# Editing a minibinder against a DUF1573 protein

The target, a DUF1573 domain-containing protein from Isosphaera pallida: MHQTVPTKPRSAIFRWLAISAPWFGFVVLTMLSSTGMAFLMTGDTSLVVPYLQGERFLVSQTDHHLGTLRQGDERTFTVDLLNQAGESVQVHGAQRDCSCLVTDEFPVTIEPGQRLSLGVRVHVPDQPGAFEQHVTFYTTSPEKPRIFVTARADVVAQEGPNPSEMTP

The starting 67-residue minibinder: GRYRISKRFYDDFEDNLDNLLYRFLRRHGFRGLRRRDYDRLRRYFYFNLDKDDDGEYYFEFRYEFDA

Backbone model:
């Protein structure tokens, strides 16, 4: 009478889970710590992923929807720059596709660890309709030698008296 | 100074900055500038490209060579 009672083998999946559990815990802890550090270093949730991907010259707010604007108005928006690289970055040039866009005078220097906002002033055109204009900033950063900025709005006629009431 | 430029120069600048700026500088006051000198001095040039309301295109540059 042969009685062999083999120990029931655990499933291969369970063995893989038991061997892998310290590695998953380490990976999760590392990712949480890295994400927390990236947020502390950038101060901006939109920059956490780029920072974790290795970017050290960080740019945000490059696509602006200004909403409804009236003819002849002026509106200001900003492009945010954060230099977390070890060297200074300069913005040393711009290319503007209309006279309606006014930028800062160059050079503009962002030192290591410095945060700076580039202002762009928009002189709303006299013609109603869709407004889309571009400015490109040129930098000394090897990561981002060009920063493409877009401003969009809908331009409406300036509010005023009813034209038929002004006509004799 | 401020210079009137062609639409082609303006449109091509984004993709061909170094070649266009180098040739522009040689034509406008830096006649003896070799490409090697430009590569060293590039960081000290500051510029604006503008399109005005009349459809004319302008290029403005300045430079600083003092360390």
């Amino acid at each position: 009478m042969h009685q062999t009672v083999p120990t029931k083998p655990r499933s291969a999946i369970f063995r893989w889970l038991a061997i892998s559990a310290p590695w998953f815990g380490f990976v999760v802890l590392t990712m949480l710590s890295s994400t927390g550090m990236a947020f502390l270093m950038t101060g901006d949730t939109s920059l956490v992923v780029p920072y974790l991907q290795g970017e050290r010259f960080l740019v945000s707010q490059t696509d602006h929807h200004l909403g409804t604007l009236r003819q002849g108005d002026e509106r200001t928006f900003t492009v945010d720059l954060l230099n977390q690289a070890g060297e200074s970055v300069q913005v040393h040039g711009a290319q503007r596709d209309c006279s309606c866009l006014v930028t800062d005078e160059f050079p503009v220097t962002i030192e290591p660890g410095q945060r700076l906002s580039l202002g762009v002033r928009v002189h709303v055109p006299d013609q109603p309709g869709a407004f889309e204009q571009h400015v490109t900033f040129y930098t000394t950063s090897p990561e981002k030698p060009r920063i493409f900025v877009t401003a969009r709005a809908d331009v409406v006629a300036q509010e005023g008296p009813n034209p038929s009431e002004m006509t004799p | 100074g401020r210079y009137r430029i062609s639409k082609r120069f303006y449109d091509d600048f984004e993709d061909n900055l170094d070649n266009l700026l180098y040739r522009f500088l040689r034509r406008h006051g830096f006649r003896g500038l070799r490409r090697r000198d430009y590569d060293r001095l590039r960081r000290y040039f500051y510029f604006n490209l503008d399109k005005d309301d009349d459809g004319e295109y302008y290029f403005e540059f300045r430079y600083e060579f003092d360390a």

The site centers on target residues H92 to R96, a strand that pairs with the binder's second strand. Alongside it, the binder's first helix meets target Q95, T136, Y138, R146 and F148, while target loops supply S99, F106 and P107.

All structures here are modeled, so every effect on binding is a prediction rather than a measurement. Each trial edits the parent sequence, the best design so far, and is compared with it.

## Trial 1: F47L and L49M

With F47L and L49M, predicted binding is much weaker. Both original residues pair with the target strand, binder F47 also resting against target H92, G93 and Y138, and binder L49 against target Q95. The variant has no reliable pose. Side-chain fit may support the pairing, but the two effects cannot be separated.

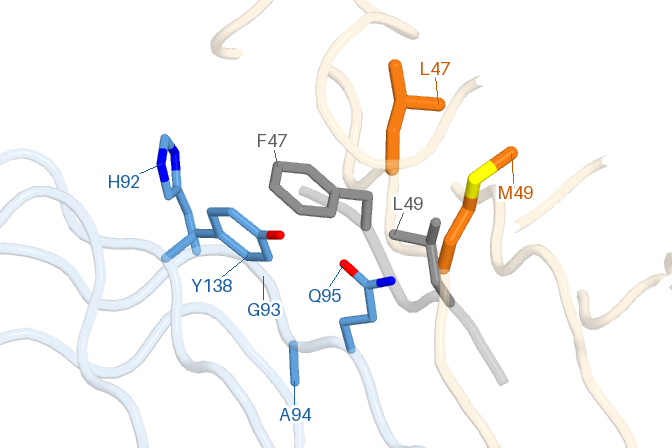
F47L and L49M overlaid on the parent pose near target H92, Q95 and Y138, with old side chains gray, new ones orange and target residues blue. Here and below, any dashes link polar atoms that lie close in one sampled model; some don't hold up in repeat predictions, and the text doesn't count them.

## Trial 2: N48R and K51I

N48R and K51I are predicted to diminish binding sharply. In the parent's second strand, N48 touches target R96, while K51 makes backbone hydrogen bonds with target R96 and S99. No convincing complex emerges, possibly because the new arginine repels target R96.

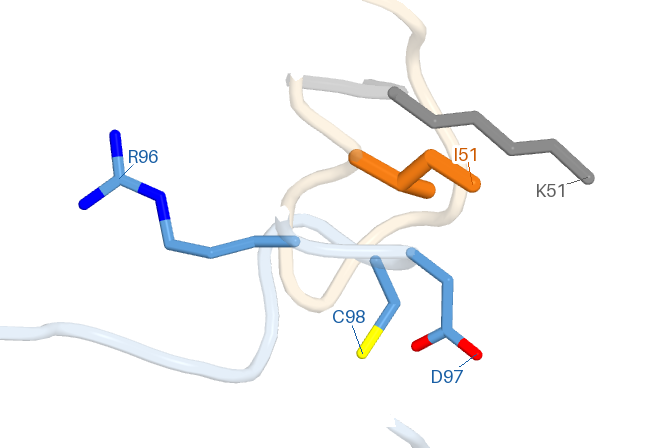
K51I overlaid on the parent pose beside target R96, D97 and C98.

## Trial 3: Y10V and F13Y

The first-helix edits Y10V and F13Y are computed to be highly unfavorable. Binder Y10 originally contacts target Q95 and R96, and binder F13 lies against target Y138. The variant cannot be placed with confidence. Valine's shorter reach and poor helix propensity could contribute, as could the added hydroxyl at position 13.

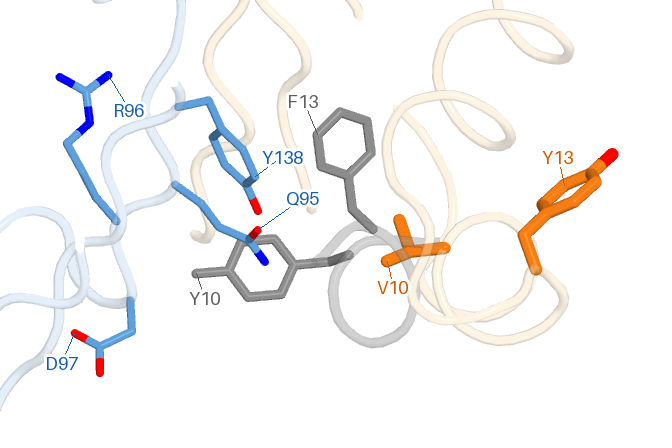
Y10V and F13Y overlaid on the parent pose near target Q95, R96 and Y138.

## Trial 4: E14F and D50Y

Predicted affinity increases with E14F and D50Y. On the helix, F14 gives up glutamate's hydrogen bond to target T136 but packs against target T136, R146 and F148. On the strand, Y50 replaces a salt bridge to target R96 with packing against target R96 and S99.

Binder N48 gains hydrogen bonds to target R96 and T103, while binder D15 loses its salt bridge to target R146. Aromatic rings can lie along arginine side chains, which may outweigh the lost charge pairs. Both edits enter the parent sequence.

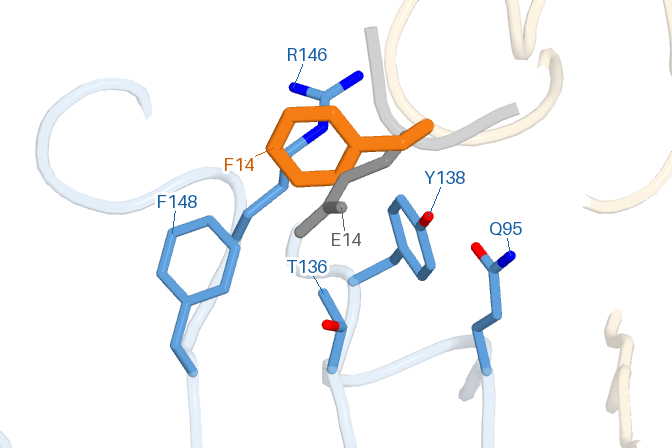
E14F among target T136, Y138, R146 and F148.

## Trial 5: N48K and K51R

Predicted affinity decreases steeply with N48K and K51R. The parent's N48 hydrogen-bonds to target R96 and T103, and its K51 backbone to target S99. The variant lacks a dependable pose. As in trial 2, a long, positive side chain at position 48 may sit poorly beside target R96.

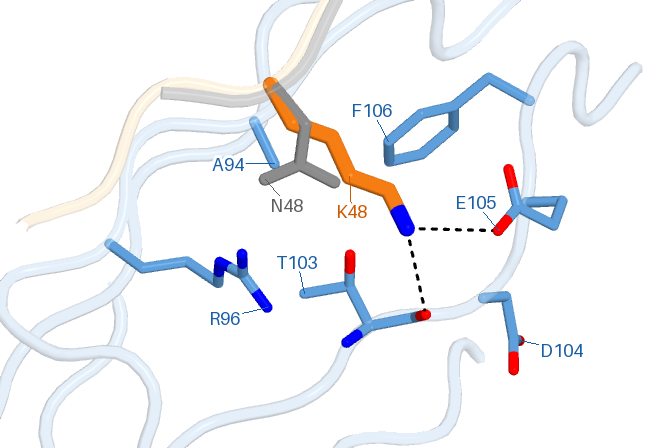
N48K near target R96, T103 and E105.

## Trial 6: F13I, Y46H and Y50D

Together, F13I, Y46H and Y50D make predicted binding far weaker. They replace rings that rest on three target patches: Y138, the H92/F106/P107 surface, and R96/S99, respectively. Lost packing is a plausible cause, although no trustworthy pose shows which loss matters.

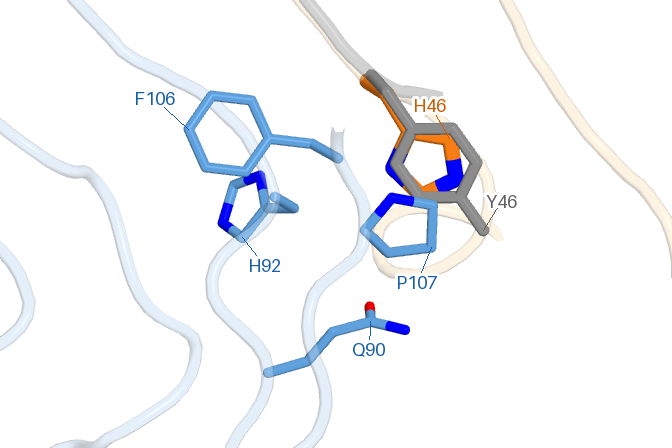
Y46H beside target H92, F106 and P107.

## Trial 7: Y10F, F47L and L49V

Y10F, F47L and L49V are predicted to diminish binding greatly. The original residues all hold the central target strand, and the variant's placement is uncertain. F47L has now appeared in two large losses, suggesting that leucine cannot replace the ring against target H92, G93 and Y138, though neither trial isolates it.

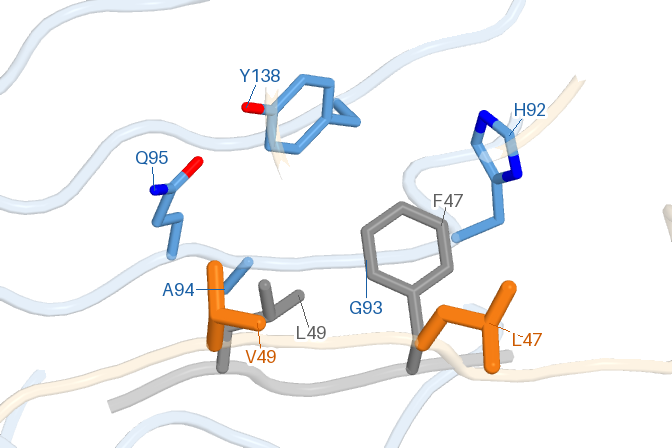
F47L and L49V overlaid on the parent pose near target H92, Q95 and Y138.

## Trial 8: Y10H, F14E and D53Q

Predicted binding is weaker with Y10H, F14E and D53Q. Binder H10 keeps tyrosine's contacts, and loop position 53 only grazes target S99 either way. Binder E14 loses the packing against target T136, and binder N48 its bond to target T103. Removing the ring at position 14 is a likely contributor.

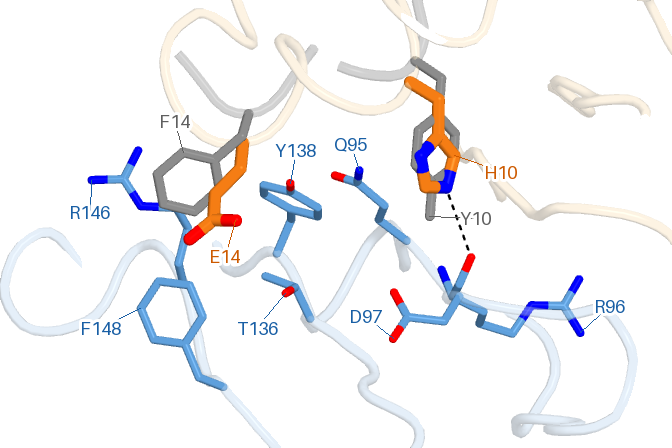
F14E and Y10H near target Q95, T136, R146 and F148.

## Trial 9: D15Y and L17Y

D15Y and L17Y, both on the first helix, are predicted to boost binding. Position 15 has no lasting target contact before or after. Binder Y17 meets target Y138 as leucine did, perhaps with a broader surface. Binder F13 gains packing against target Q95, and binder F45 a backbone hydrogen bond to target H92, although the bond to target T103 disappears. Both edits carry forward.

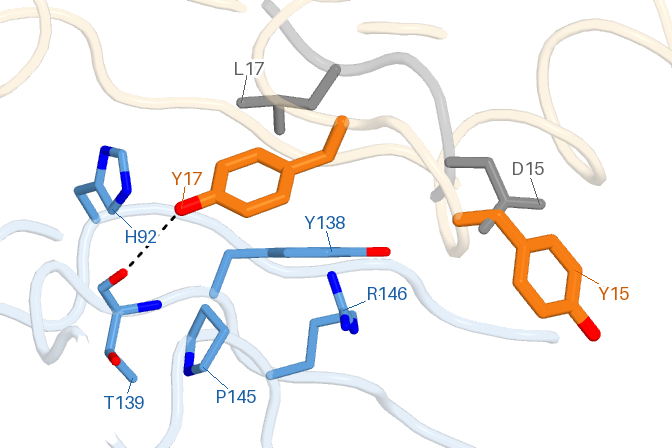
L17Y and D15Y with target H92, Y138 and R146.

## Trial 10: L41H and Y46I

Predicted affinity is essentially unchanged by L41H and Y46I. Position 41, on the second helix, makes no steady target contact in either form. Binder I46 covers target H92, F106 and P107 as tyrosine does, suggesting that this patch needs no aromatic partner. The parent sequence stays.

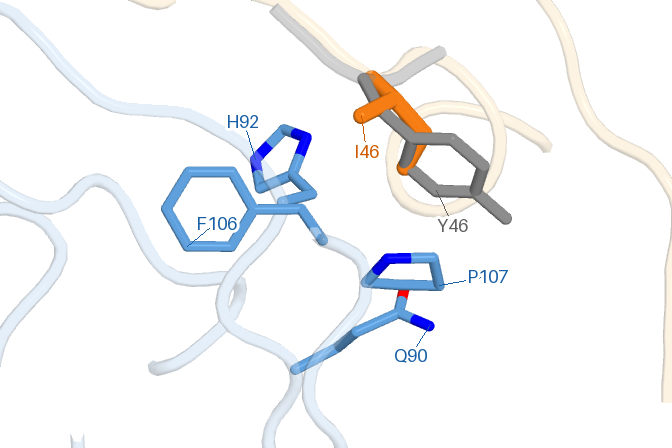
Y46I beside target H92, F106 and P107.

## Trial 11: Y10F, L25A and K51R

The combination of Y10F, L25A and K51R is computed to be favorable. Binder F10 keeps its contacts with target Q95 but, lacking the hydroxyl, loses hydrogen bonds to target R96 and D97. Binder R51 retains backbone pairing with target S99 but not R96, and helix position 25 has no stable target contact.

These contacts do not explain the gain. All three edits join the parent sequence, which suggests that the losses in trials 5 and 7 owe more to the edits accompanying K51R and Y10F.

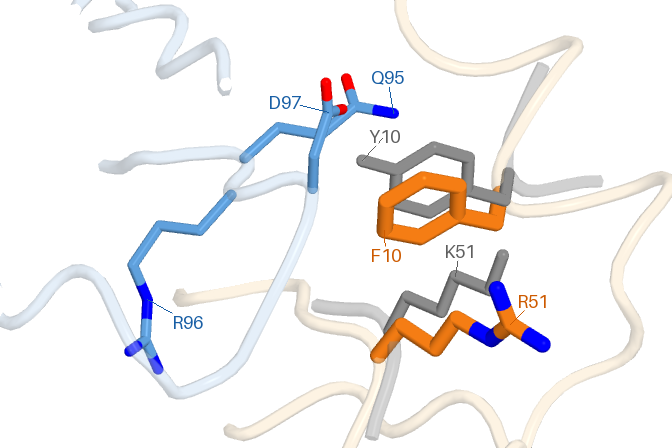
Y10F and K51R near target Q95, R96 and D97.

## Trial 12: H28N and Y46I

H28N and Y46I leave predicted binding about the same. Neither residue at helix position 28 steadily engages the target. Binder I46 again preserves the packing against target H92, F106 and P107, consistent with hydrophobic bulk being sufficient. Neither edit is kept.

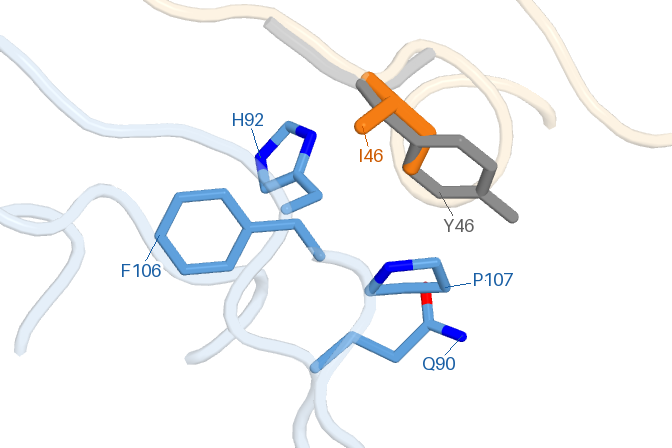
Y46I with target Q90, H92, F106 and P107.

## Trial 13: F13I and R42W

With F13I and R42W, predicted affinity decreases greatly. Binder I13 scarcely reaches target Q95 and Y138, where phenylalanine packed. On the second helix, W42 loses arginine's backbone hydrogen bond to target H92, and binder F45 loses its own. Either edit could be responsible, though F13I also features in trial 6's large loss.

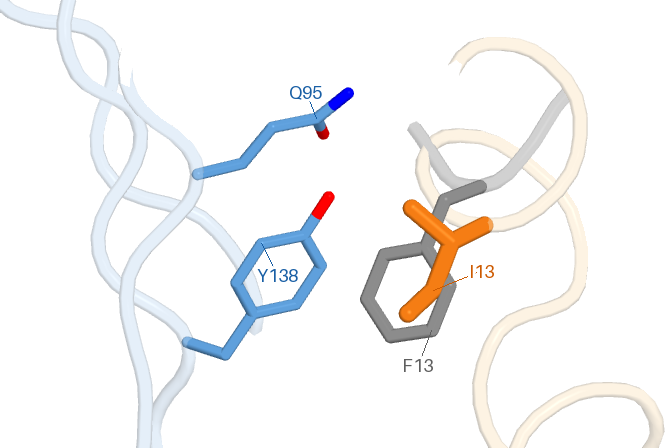
F13I near target Q95 and Y138.

## Trial 14: Y17L, Y46A and D52E

Y17L, Y46A and D52E are computed to be strongly unfavorable. Binder Y17 by now hydrogen-bonds to target H92 and packs against target H92 and Y138, whereas leucine only brushes the latter. Binder A46 keeps target F106 but loses H92 and P107. A new hydrogen bond from binder E52 to target S99 apparently cannot offset the smaller side chains.

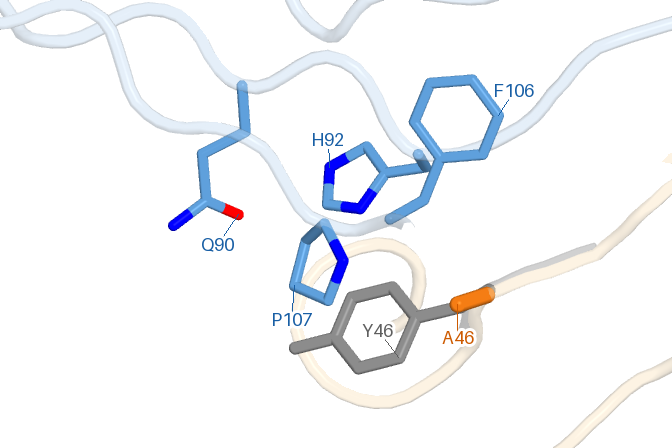
Y46A beside target H92, F106 and P107.

## Trial 15: R43T and R51K

R43T and R51K are predicted to diminish binding. On the second helix, the short T43 loses arginine's hydrogen bond to target S88. Binder K51 regains backbone pairing with target R96, but binder Y17 loses its bond to target H92. The lost hydrogen bonds may account for the decline.

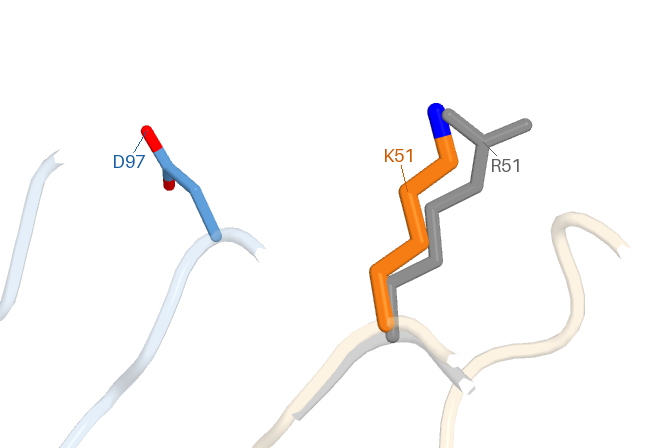
R51K near target D97.

## Trial 16: Y50H and D53L

Y50H and D53L are computed to be roughly neutral. Binder H50 still lies against target R96 and adds a hydrogen bond to it, while leaving target S99. Binder L53 cannot make aspartate's hydrogen bond to that serine. Gains and losses may cancel, and the parent sequence is retained.

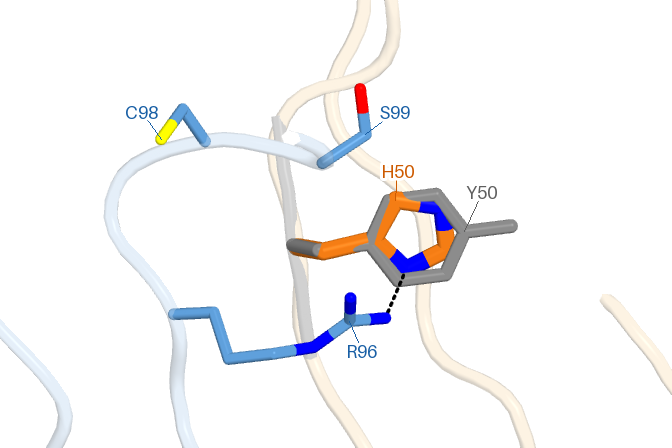
Y50H beside target R96, C98 and S99.

## Trial 17: R43M and L49F

Predicted binding is much weaker with R43M and L49F. Binder M43 loses the hydrogen bond to target S88, and binder F14 loses its packing against target T136. Binder F49 keeps leucine's backbone pairing and its contact with target Q95. The larger ring might shift the helix, but the contacts only partly explain so large a drop.

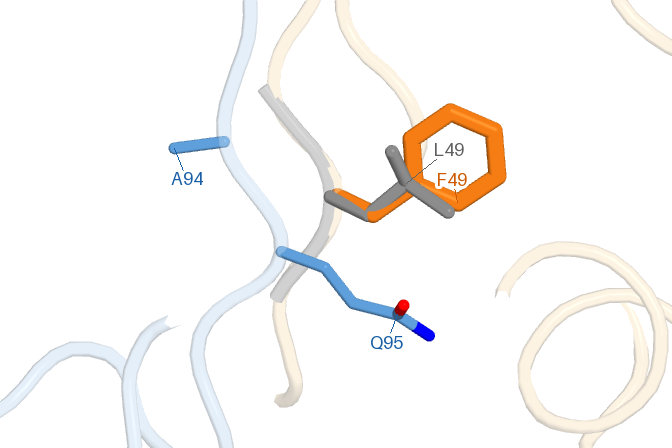
L49F beside target A94 and Q95.

## The final design

The best design is the parent sequence from trial 11: GRYRISKRFFDDFFYNYDNLLYRFARRHGFRGLRRRDYDRLRRYFYFNLYRDDDGEYYFEFRYEFDA

It carries Y10F, E14F, D15Y, L17Y, L25A, D50Y and K51R, and its predicted binding is much stronger than the starting design's.

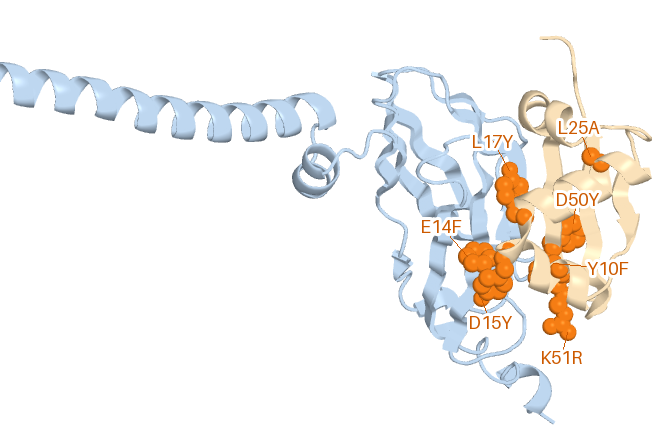
The final complex, with the target pale blue, the binder pale orange and side chains that differ from the start as orange spheres.

## What this target wants from a binder

The predictions favor a binder strand whose positions 47, 49 and 51 pair with the target backbone between H92 and S99. Because edits come in groups, individual side-chain preferences are inferences. The favored strand has F47 and L49 at its center, a small polar N48 and a ring at 50 beside target R96, and arginine at 51. Tyrosine or isoleucine at binder position 46 covers target H92, F106 and P107.

On the first helix, the predictions favor aromatic residues at 10, 13, 14 and 17, spread over target H92, Q95, T136, Y138 and R146. On the second, R42 and R43 supply hydrogen bonds to target H92 and S88.

The predictions argue against aliphatic replacements for the binder's rings at 10, 13, 17 and 47, glutamate at 14, alanine at 46, positive charge at 48, and replacing R42, R43 or L49.